The target is a YgaB family protein from Ectobacillus.

Target sequence: MNEFDRLVEAQLKTMDQLLDLQTTLERYQIAFRTGEDVAEKILDTKQQLQGIQELFEIQTKQIIESFERDQAVHT

Starting antibody Fv, with heavy (H:) and light (L:) chains each numbered sequentially: VH: EVKLVESGGGLVQPGGSLSLSCAASGFTYSSGYNTWVRQPPGKALEWLALIRIWGGEETTEYSASVKGRFTISRDNSQSILYLQMNALRAEDSATYYCTRDRTIGFGMAYWGQGTTLTVSS VL: DIQMTQSPASLSVSVGETVTITCRATKNVDGELAWYQQKQGRSPQLLVYAASALADGVPSRFSGSGSGTQFSLRINSLQSEDFGNYYCQHYDDSPYTFGGGTKLEIK

Here is the predicted structure of the unmutated complex.
């Protein structure tokens, strides 16, 4: 498996984590609307989502750089 | 802004027990990884245990060297991490660090100053 | 368990030089690799995460590279404050194993 494929696999794991956080946020938002004391959990989950989005962008850059290295070899 | 402070280290005889704690401040979220890492004098870092909170679920994992003897736990309301250490051996002598990620995938961004355990007869 | 083999174990170099430290995993860890710096008598500090992303406040003379099983930390234009110990760590699957460390000494 080459560098590009490994970087894509890492980003797929990040996508799974993103989906799990979104599900968690939705669950807390429903609980908040029914009166549960989860305001801090909502804030916490939103901050984790911001961080995982940043990680996704970093991984996208890594993938692009890997692709550009492959292009340079072929040209 | 984020601070971790370990405490509870000391001198213990072989076979003894000791509990370490790590007070955390400056965090605005409960999800993430907390770990314990140790370093014997003049030697490499050794990962020991983690506690992970994800979607309200808590999980723990241990290195083989401490599994069954050490227990990691966390007081969610007080932001305090614990390491209960039983059946201590001379090779457990080290500086113990608590650590925490910034968010998922960012490595261990935060480290305490360490607390030292010495196990000797 | 995934083992991390770090090399060299020590280096003696002059200020201004460029150094490269390597880390090999016994299994694929994708890009889930971090580098830490530990100065004498201090706690470790995160330098690099996700194999190549610099942690906040880390000078651009540090760079990480690699994926899968082979990773490198490069320090360009070494400064006097850069000497100390360096550790790699994977965080793919438990246990999150560290490398054996590299001691970077000023010549």
């Amino acid at each position: 498996m080459n560098e590009f494929d490994r970087l894509v696999e890492a980003q797929l794991k990040t996508m799974d984590q993103l989906l799990d956080l979104q599900t968690t946020l939705e669950r807390y938002q429903i609980a908040f609307r029914t009166g549960e004391d989860v305001a801090e959990k909502i804030l916490d989950t939103k901050q984790q989502l911001q961080g995982i989005q940043e990680l996704f962008e970093i991984q996208t850059k890594q993938i692009i750089e890997s692709f550009e290295r492959d292009q340079a070899v072929h040209t | 802004e984020v601070k971790l402070v370990e405490s509870g280290g000391g001198l213990v005889q072989p076979g003894g027990s000791l509990s370490l704690s790590c007070a955390a401040s400056g965090f605005t979220y409960s999800s993430g990884y907390n770990t314990w890492v140790r370093q014997p004098p003049g030697k490499a870092l050794e990962w020991l245990a983690l506690i992970r909170i994800w979607g309200g679920e808590e999980t723990t994992e241990y290195s083989a060297s401490v599994k069954g003897r050490f227990t990691i736990s966390r007081d969610n309301s007080q932001s305090i991490l614990y390491l209960q250490m039983n059946a201590l051996r001379a090779e457990d002598s080290a500086t113990y660090y608590c650590t925490r990620d910034r968010t998922i995938g960012f490595g261990m961004a935060y480290w305490g100053q360490g607390t030292t355990l010495t196990v000797s007869s | 368990d995934i083992q991390m083999t770090q090399s060299p174990a020590s280096l003696s170099v002059s200020v201004g030089e460029t150094v490269t430290i390597t880390c090999r995993a016994t299994k694929n860890v994708d890009g889930e690799l971090a580098w830490y710096q530990q100065k004498q008598g201090r706690s470790p500090q995160l330098l690099v995460y996700a194999a190549s992303a610099l942690a906040d406040g880390v000078p651009s003379r540090f760079s990480g590279s690699g994926s899968g099983t082979q990773f490198s930390l490069r320090i360009n234009s070494l400064q006097s404050e850069d000497f100390g110990n360096y550790y790699c760590q994977h965080y793919d699957d438990s246990p999150y194993t560290f490398g054996g460390g590299t001691k970077l000494e000023i010549k």

All the structures and changes in binding here come from computation, not measurement.

We begin with L:D92L, in CDR-L3. Our reference, the best design so far, is the starting antibody, which has no reliable pose, so we cannot say what the aspartate touches. Under L:D92L, predicted affinity does not move. Trading a charge for a hydrophobic side chain leaves the pose unsettled.

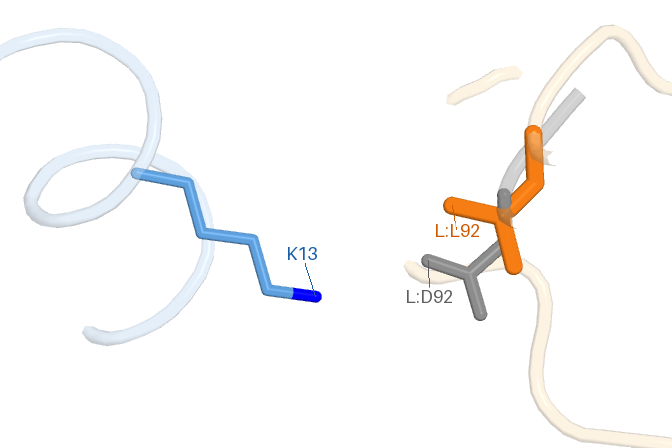
L:D92L near target K13, with the old side chain gray, the new one orange and target residues blue. These views use one predicted model apiece and draw its polar contacts as dashes; the discussion ignores those that don't recur across predictions.

Next is H:Y29F, which takes the hydroxyl off a CDR-H1 tyrosine with no known partner. So, this mutant versus the reference: they are predicted to bind about the same. Again there is no trustworthy pose to interpret.

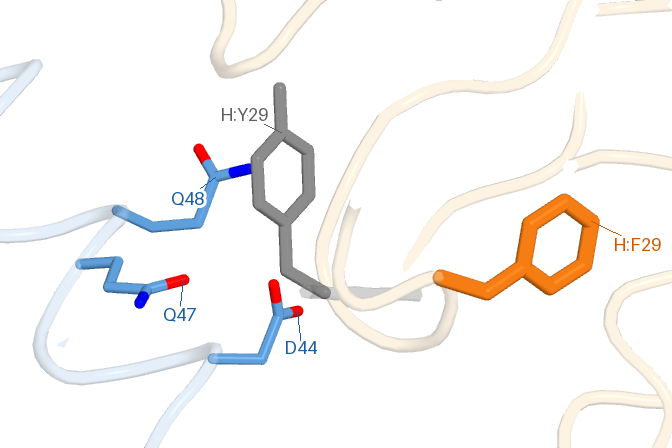
H:Y29F with target D44, Q47 and Q48.

L:S52R puts a long, positive side chain in CDR-L2, replacing a serine whose contacts are also unknown. The short version: likely worse predicted binding. With neither antibody placed reliably, contacts cannot tell us why.

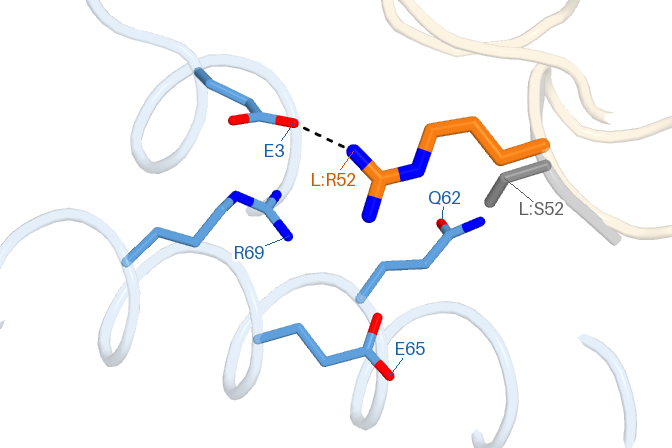
L:S52R with target E3, Q62, E65 and R69.

H:G55H adds a ring to CDR-H2, where the glycine has no assignable contacts. This mutant, modelled in complex with the target, is seemingly no different as a binder. We do get a pose, in which histidine packs against target D20 and hydrogen-bonds to D20 and T24. Evidently new hydrogen bonds need not bring a gain, and we keep the reference.

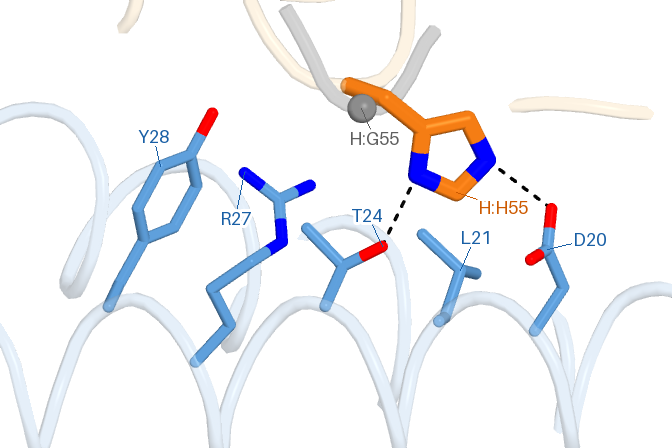
H:G55H with target D20, L21, T24, R27 and Y28.

H:T28I/L:Y49E/L:A50G changes CDR-H1, the light framework and CDR-L2, all without established contacts. Computed binding deteriorates versus the reference. The pose remains uncertain, and we cannot divide the blame.

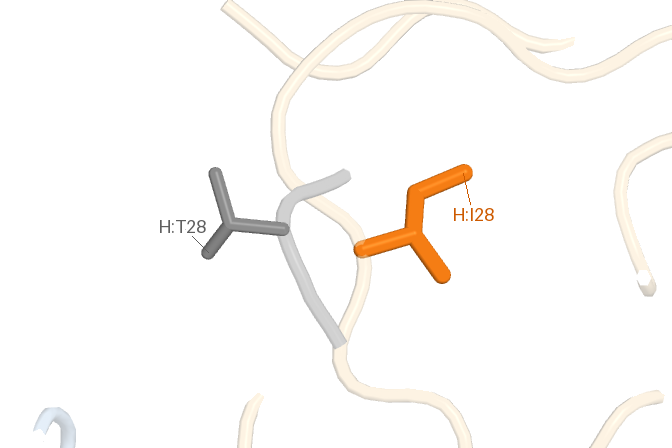
H:T28I, with the old binder laid onto the new pose and no target residue near enough to draw.

H:F106Q makes a CDR-H3 aromatic polar, and its original partners are likewise unknown. Under this mutation, predicted affinity stays about level. Glutamine hydrogen-bonds to the backbone of target G51, apparently too little to matter, so the starting antibody remains the reference.

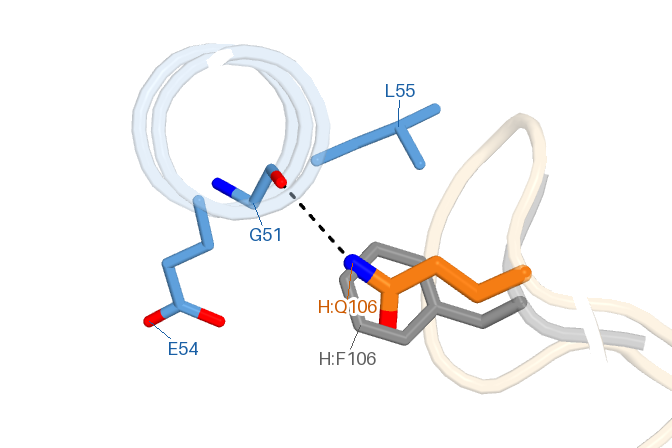
H:F106Q with target G51, E54 and L55.

H:G55F/H:G105Y/L:E32L replaces glycines in CDR-H2 and CDR-H3 and a glutamate in CDR-L1, none with defined contacts. So, mutant versus reference: the mutant is predicted to bind far tighter. H:F55 packs against target D20, L21 and T24, and H:Y105 against Q17, I52 and L55, while L:L32 makes no lasting contact. The rings plausibly cover hydrophobic helix surface that glycine cannot, though no mutation is isolated here. All three carry forward in the new reference.

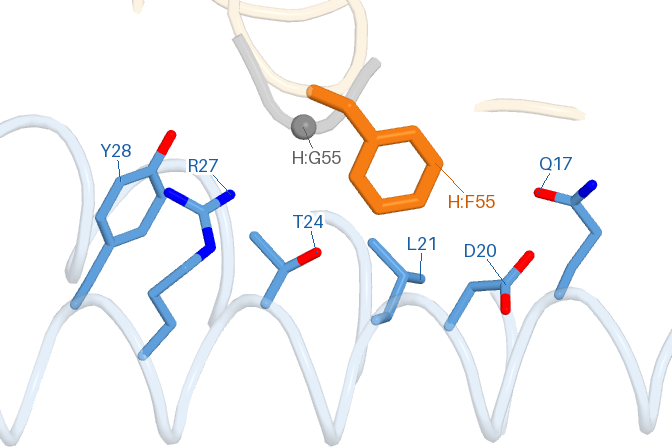
H:G55F with target Q17, D20, L21, T24, R27 and Y28.

Now H:T103L, in CDR-H3, where threonine rests against target Q47. The short version: likely better binding in the model. Leucine lies against target Q50 and G51. H:I104 also gains contact with G51, and L:S67 a hydrogen bond to target R6. Glycine leaves an open patch on a helix, which the longer nonpolar side chain probably covers better. This becomes the reference.

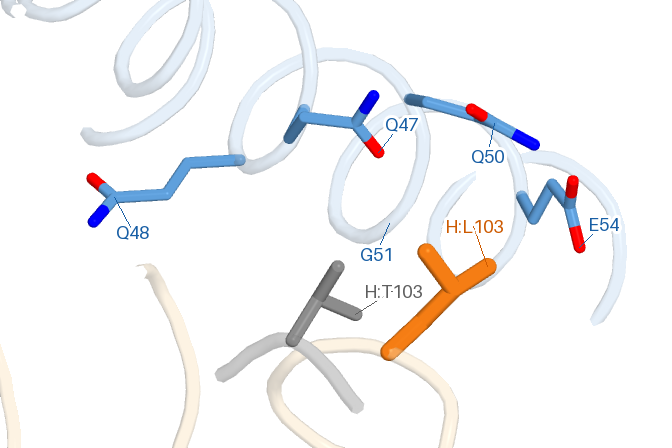
H:T103L with target Q47, Q48, Q50, G51 and E54.

Consider H:G56A/H:I104H/L:L32I. In the reference, H:G56 grazes target K41, H:I104 packs against Q48 and G51, and L:L32 now reaches L55. Modelled with the target, this mutant is seemingly a much weaker binder. None of the new residues holds a contact. H:L103 also loses target Q50, L:A50 loses I58, and H:S31 shifts its hydrogen bond from D44 to Q48. Disrupted packing is the likely cause, though we cannot pin it on one mutation.

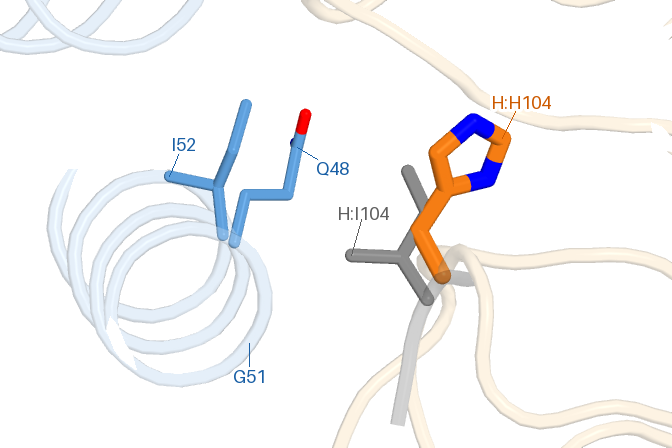
H:I104H with target Q48, G51 and I52.

L:Y49G removes a framework ring that leans on target I58. Computed binding deteriorates sharply versus the reference. The complex no longer has a dependable pose, suggesting that this ring helps seat the antibody.

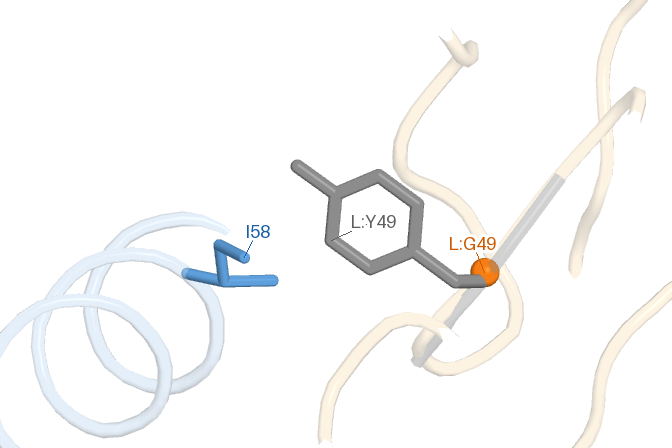
L:Y49G with target I58, the mutant laid onto the reference's pose.

Take H:Y29K/H:S31T/H:Y105A. H:Y29 packs against target Q47, H:S31 hydrogen-bonds to D44, and H:Y105 contacts Q17, I52 and L55, with a hydrogen bond to Q17. Under these mutations, predicted affinity moves downward. Lysine finds no stable partner, threonine only brushes target D44 and Q47, and alanine keeps just L55. H:I104 picks up target I52, but that apparently cannot offset two lost rings and their neighbouring hydrogen bonds.

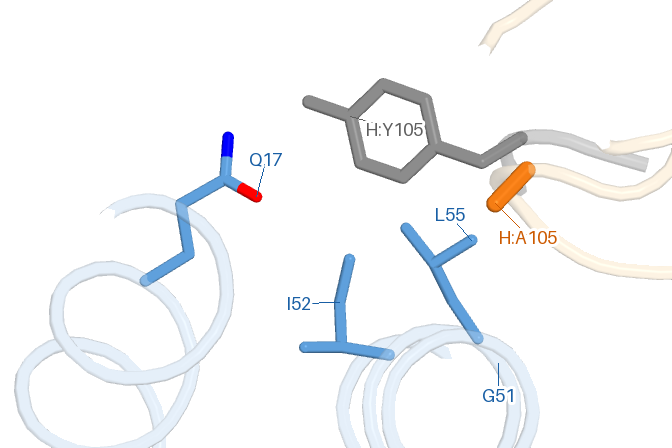
H:Y105A with target Q17, G51, I52 and L55.

L:D30G removes a CDR-L1 aspartate that packs against target A10 and K13 and forms a salt bridge with that lysine. So, mutant versus reference: the mutant is predicted to bind far more weakly. Glycine only skims target A10. Elsewhere, L:A53 loses target I58, L:S67 loses its bond to R6, and H:S31 touches D44 without hydrogen bonding. A side chain here seems to steady the wider interface.

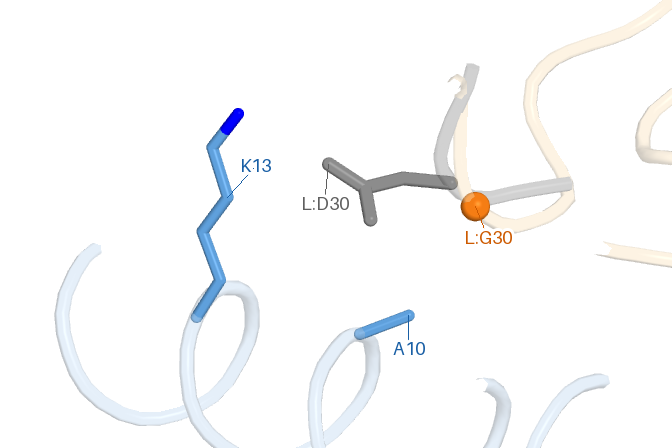
L:D30G with target A10 and K13.

H:W54Q/H:L103H/L:D30W changes that aspartate, along with H:W54, which touches target L21 and Q48, and H:L103, which touches Q50 and G51. The short version: likely no change in predicted binding. H:Q54 packs against and hydrogen-bonds to target Q48, H:H103 keeps G51, and L:W30 covers E9, A10 and K13. L:D92 takes over the salt bridge to K13, and L:Y49 bonds to target E54. Meanwhile H:I104 loses Q48 and G51, and H:S31 its bond to D44. Gains and losses may cancel, and the reference stays.

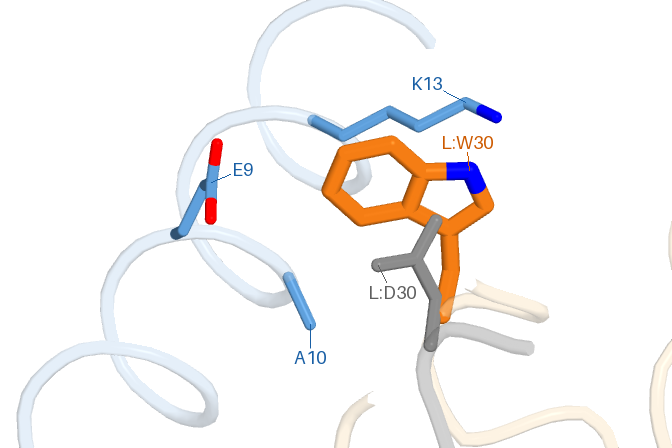
L:D30W with target E9, A10 and K13.

H:F106L replaces a ring that now lies against target G51 and E54. Modelled in complex, this mutant is seemingly a stronger binder. Leucine keeps only E54, but H:L103 gains target Q47, H:Y29 gains E40, and H:S31 trades its D44 hydrogen bond for packing. Perhaps the smaller hydrophobic side chain lets neighbouring loops settle closer. We adopt it as the reference.

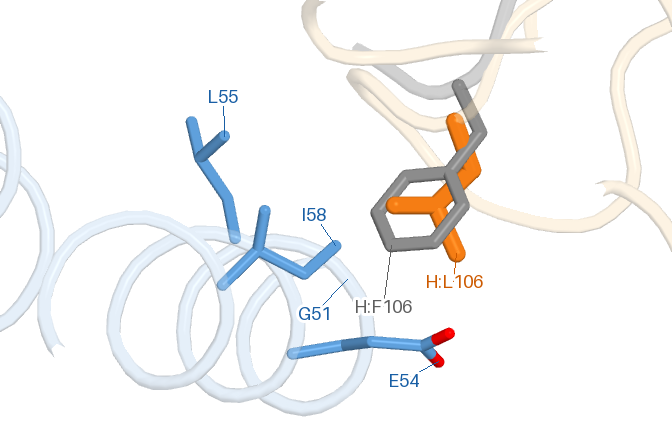
H:F106L with target G51, E54, L55 and I58.

Next comes H:S30T/H:L103Q/L:Y49F. H:S30 lightly touches target D44 and Q47, H:L103 covers Q47, Q50 and G51, and L:Y49 packs against I58 and hydrogen-bonds to E54. Computed binding deteriorates versus the reference. Threonine makes no lasting contact. Glutamine keeps target G51 and bonds to Q50 but loses Q47, phenylalanine keeps I58 but cannot bond to E54, and H:Y29 loses E40. Reduced packing and the missing hydroxyl could both contribute.

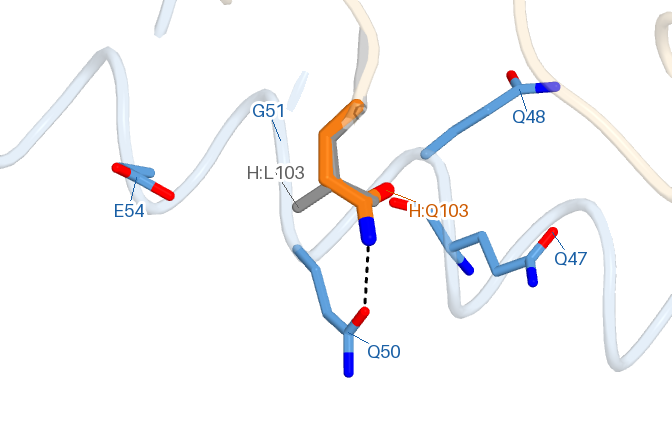
H:L103Q with target Q47, Q48, Q50, G51 and E54.

In H:Y33G/H:R52Q/L:L32M, neither original heavy-chain residue steadily touches the target, while L:L32 packs against target L55. Under these mutations, predicted affinity hardly moves. The heavy-chain replacements stay out of contact and methionine keeps L55, although H:F55 loses target T24. Preserved hydrophobic packing probably explains the tolerance, and we keep the reference.

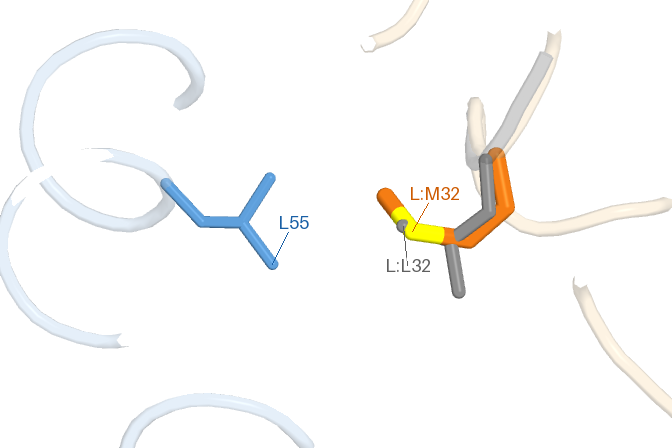
L:L32M with target L55.

H:F55L replaces the ring lying across target D20, L21 and T24. So, mutant versus reference: they are predicted to bind alike. Leucine keeps D20 and L21, and H:W54 gains target Q17. Neither the ring nor the T24 contact appears essential, and the reference is unchanged.

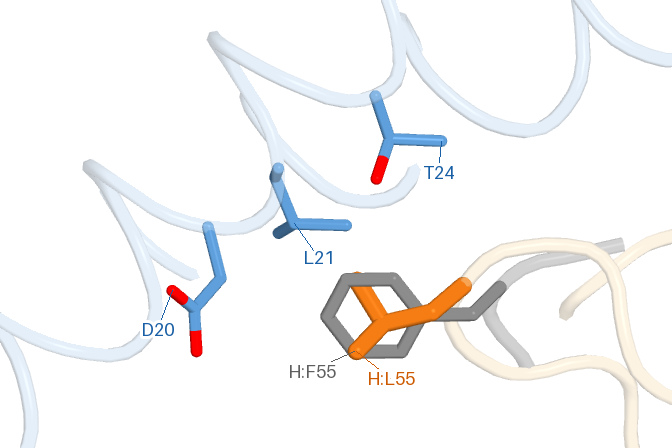
H:F55L with target D20, L21 and T24.

The best design overall carries H:G55F/H:T103L/H:G105Y/H:F106L/L:E32L. It has a confidently modelled interface and is predicted to bind far better than the start.

Final sequence: VH: EVKLVESGGGLVQPGGSLSLSCAASGFTYSSGYNTWVRQPPGKALEWLALIRIWFGEETTEYSASVKGRFTISRDNSQSILYLQMNALRAEDSATYYCTRDRLIYLGMAYWGQGTTLTVSS VL: DIQMTQSPASLSVSVGETVTITCRATKNVDGLLAWYQQKQGRSPQLLVYAASALADGVPSRFSGSGSGTQFSLRINSLQSEDFGNYYCQHYDDSPYTFGGGTKLEIK

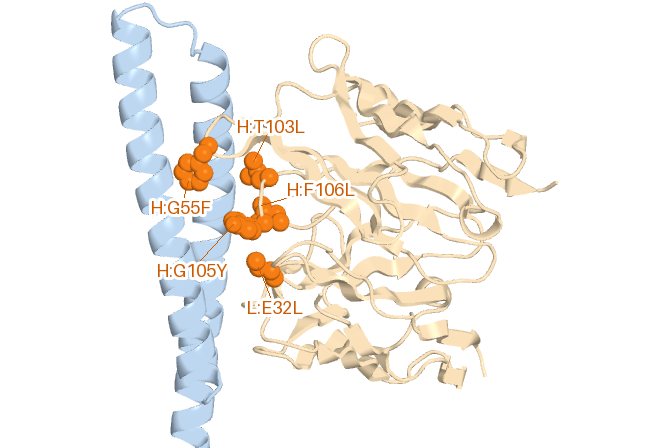
The whole final complex, with the target pale blue, the binder pale orange and side chains that differ from the start as orange spheres.

So what does this target want? The predictions favor hydrophobic coverage of its helices, led by CDR-H3: leucine at H:103 and isoleucine at H:104 around target G51, tyrosine at H:105 across Q17, I52 and L55, and leucine rather than phenylalanine at H:106 beside E54. Phenylalanine or leucine suits H:55 against target L21, and leucine or methionine suits L:32 against L55.

They also favor tyrosine at L:49, packing against target I58 and bonding to E54, and a side chain at L:30 that engages K13. Aspartate does that, while tryptophan is tolerated in a combination where L:D92 supplies the salt bridge. Polar contacts complete the modelled interface, including H:Y29 and H:S31 with target Q47, H:R102 with E54, and L:S52 with Q62.

Above all, the predictions argue against glycine at L:49 or L:30. Less firmly, since the evidence comes from combined mutations, they discourage losing the rings at H:29 and H:105, or putting glutamine at H:103 or histidine at H:104.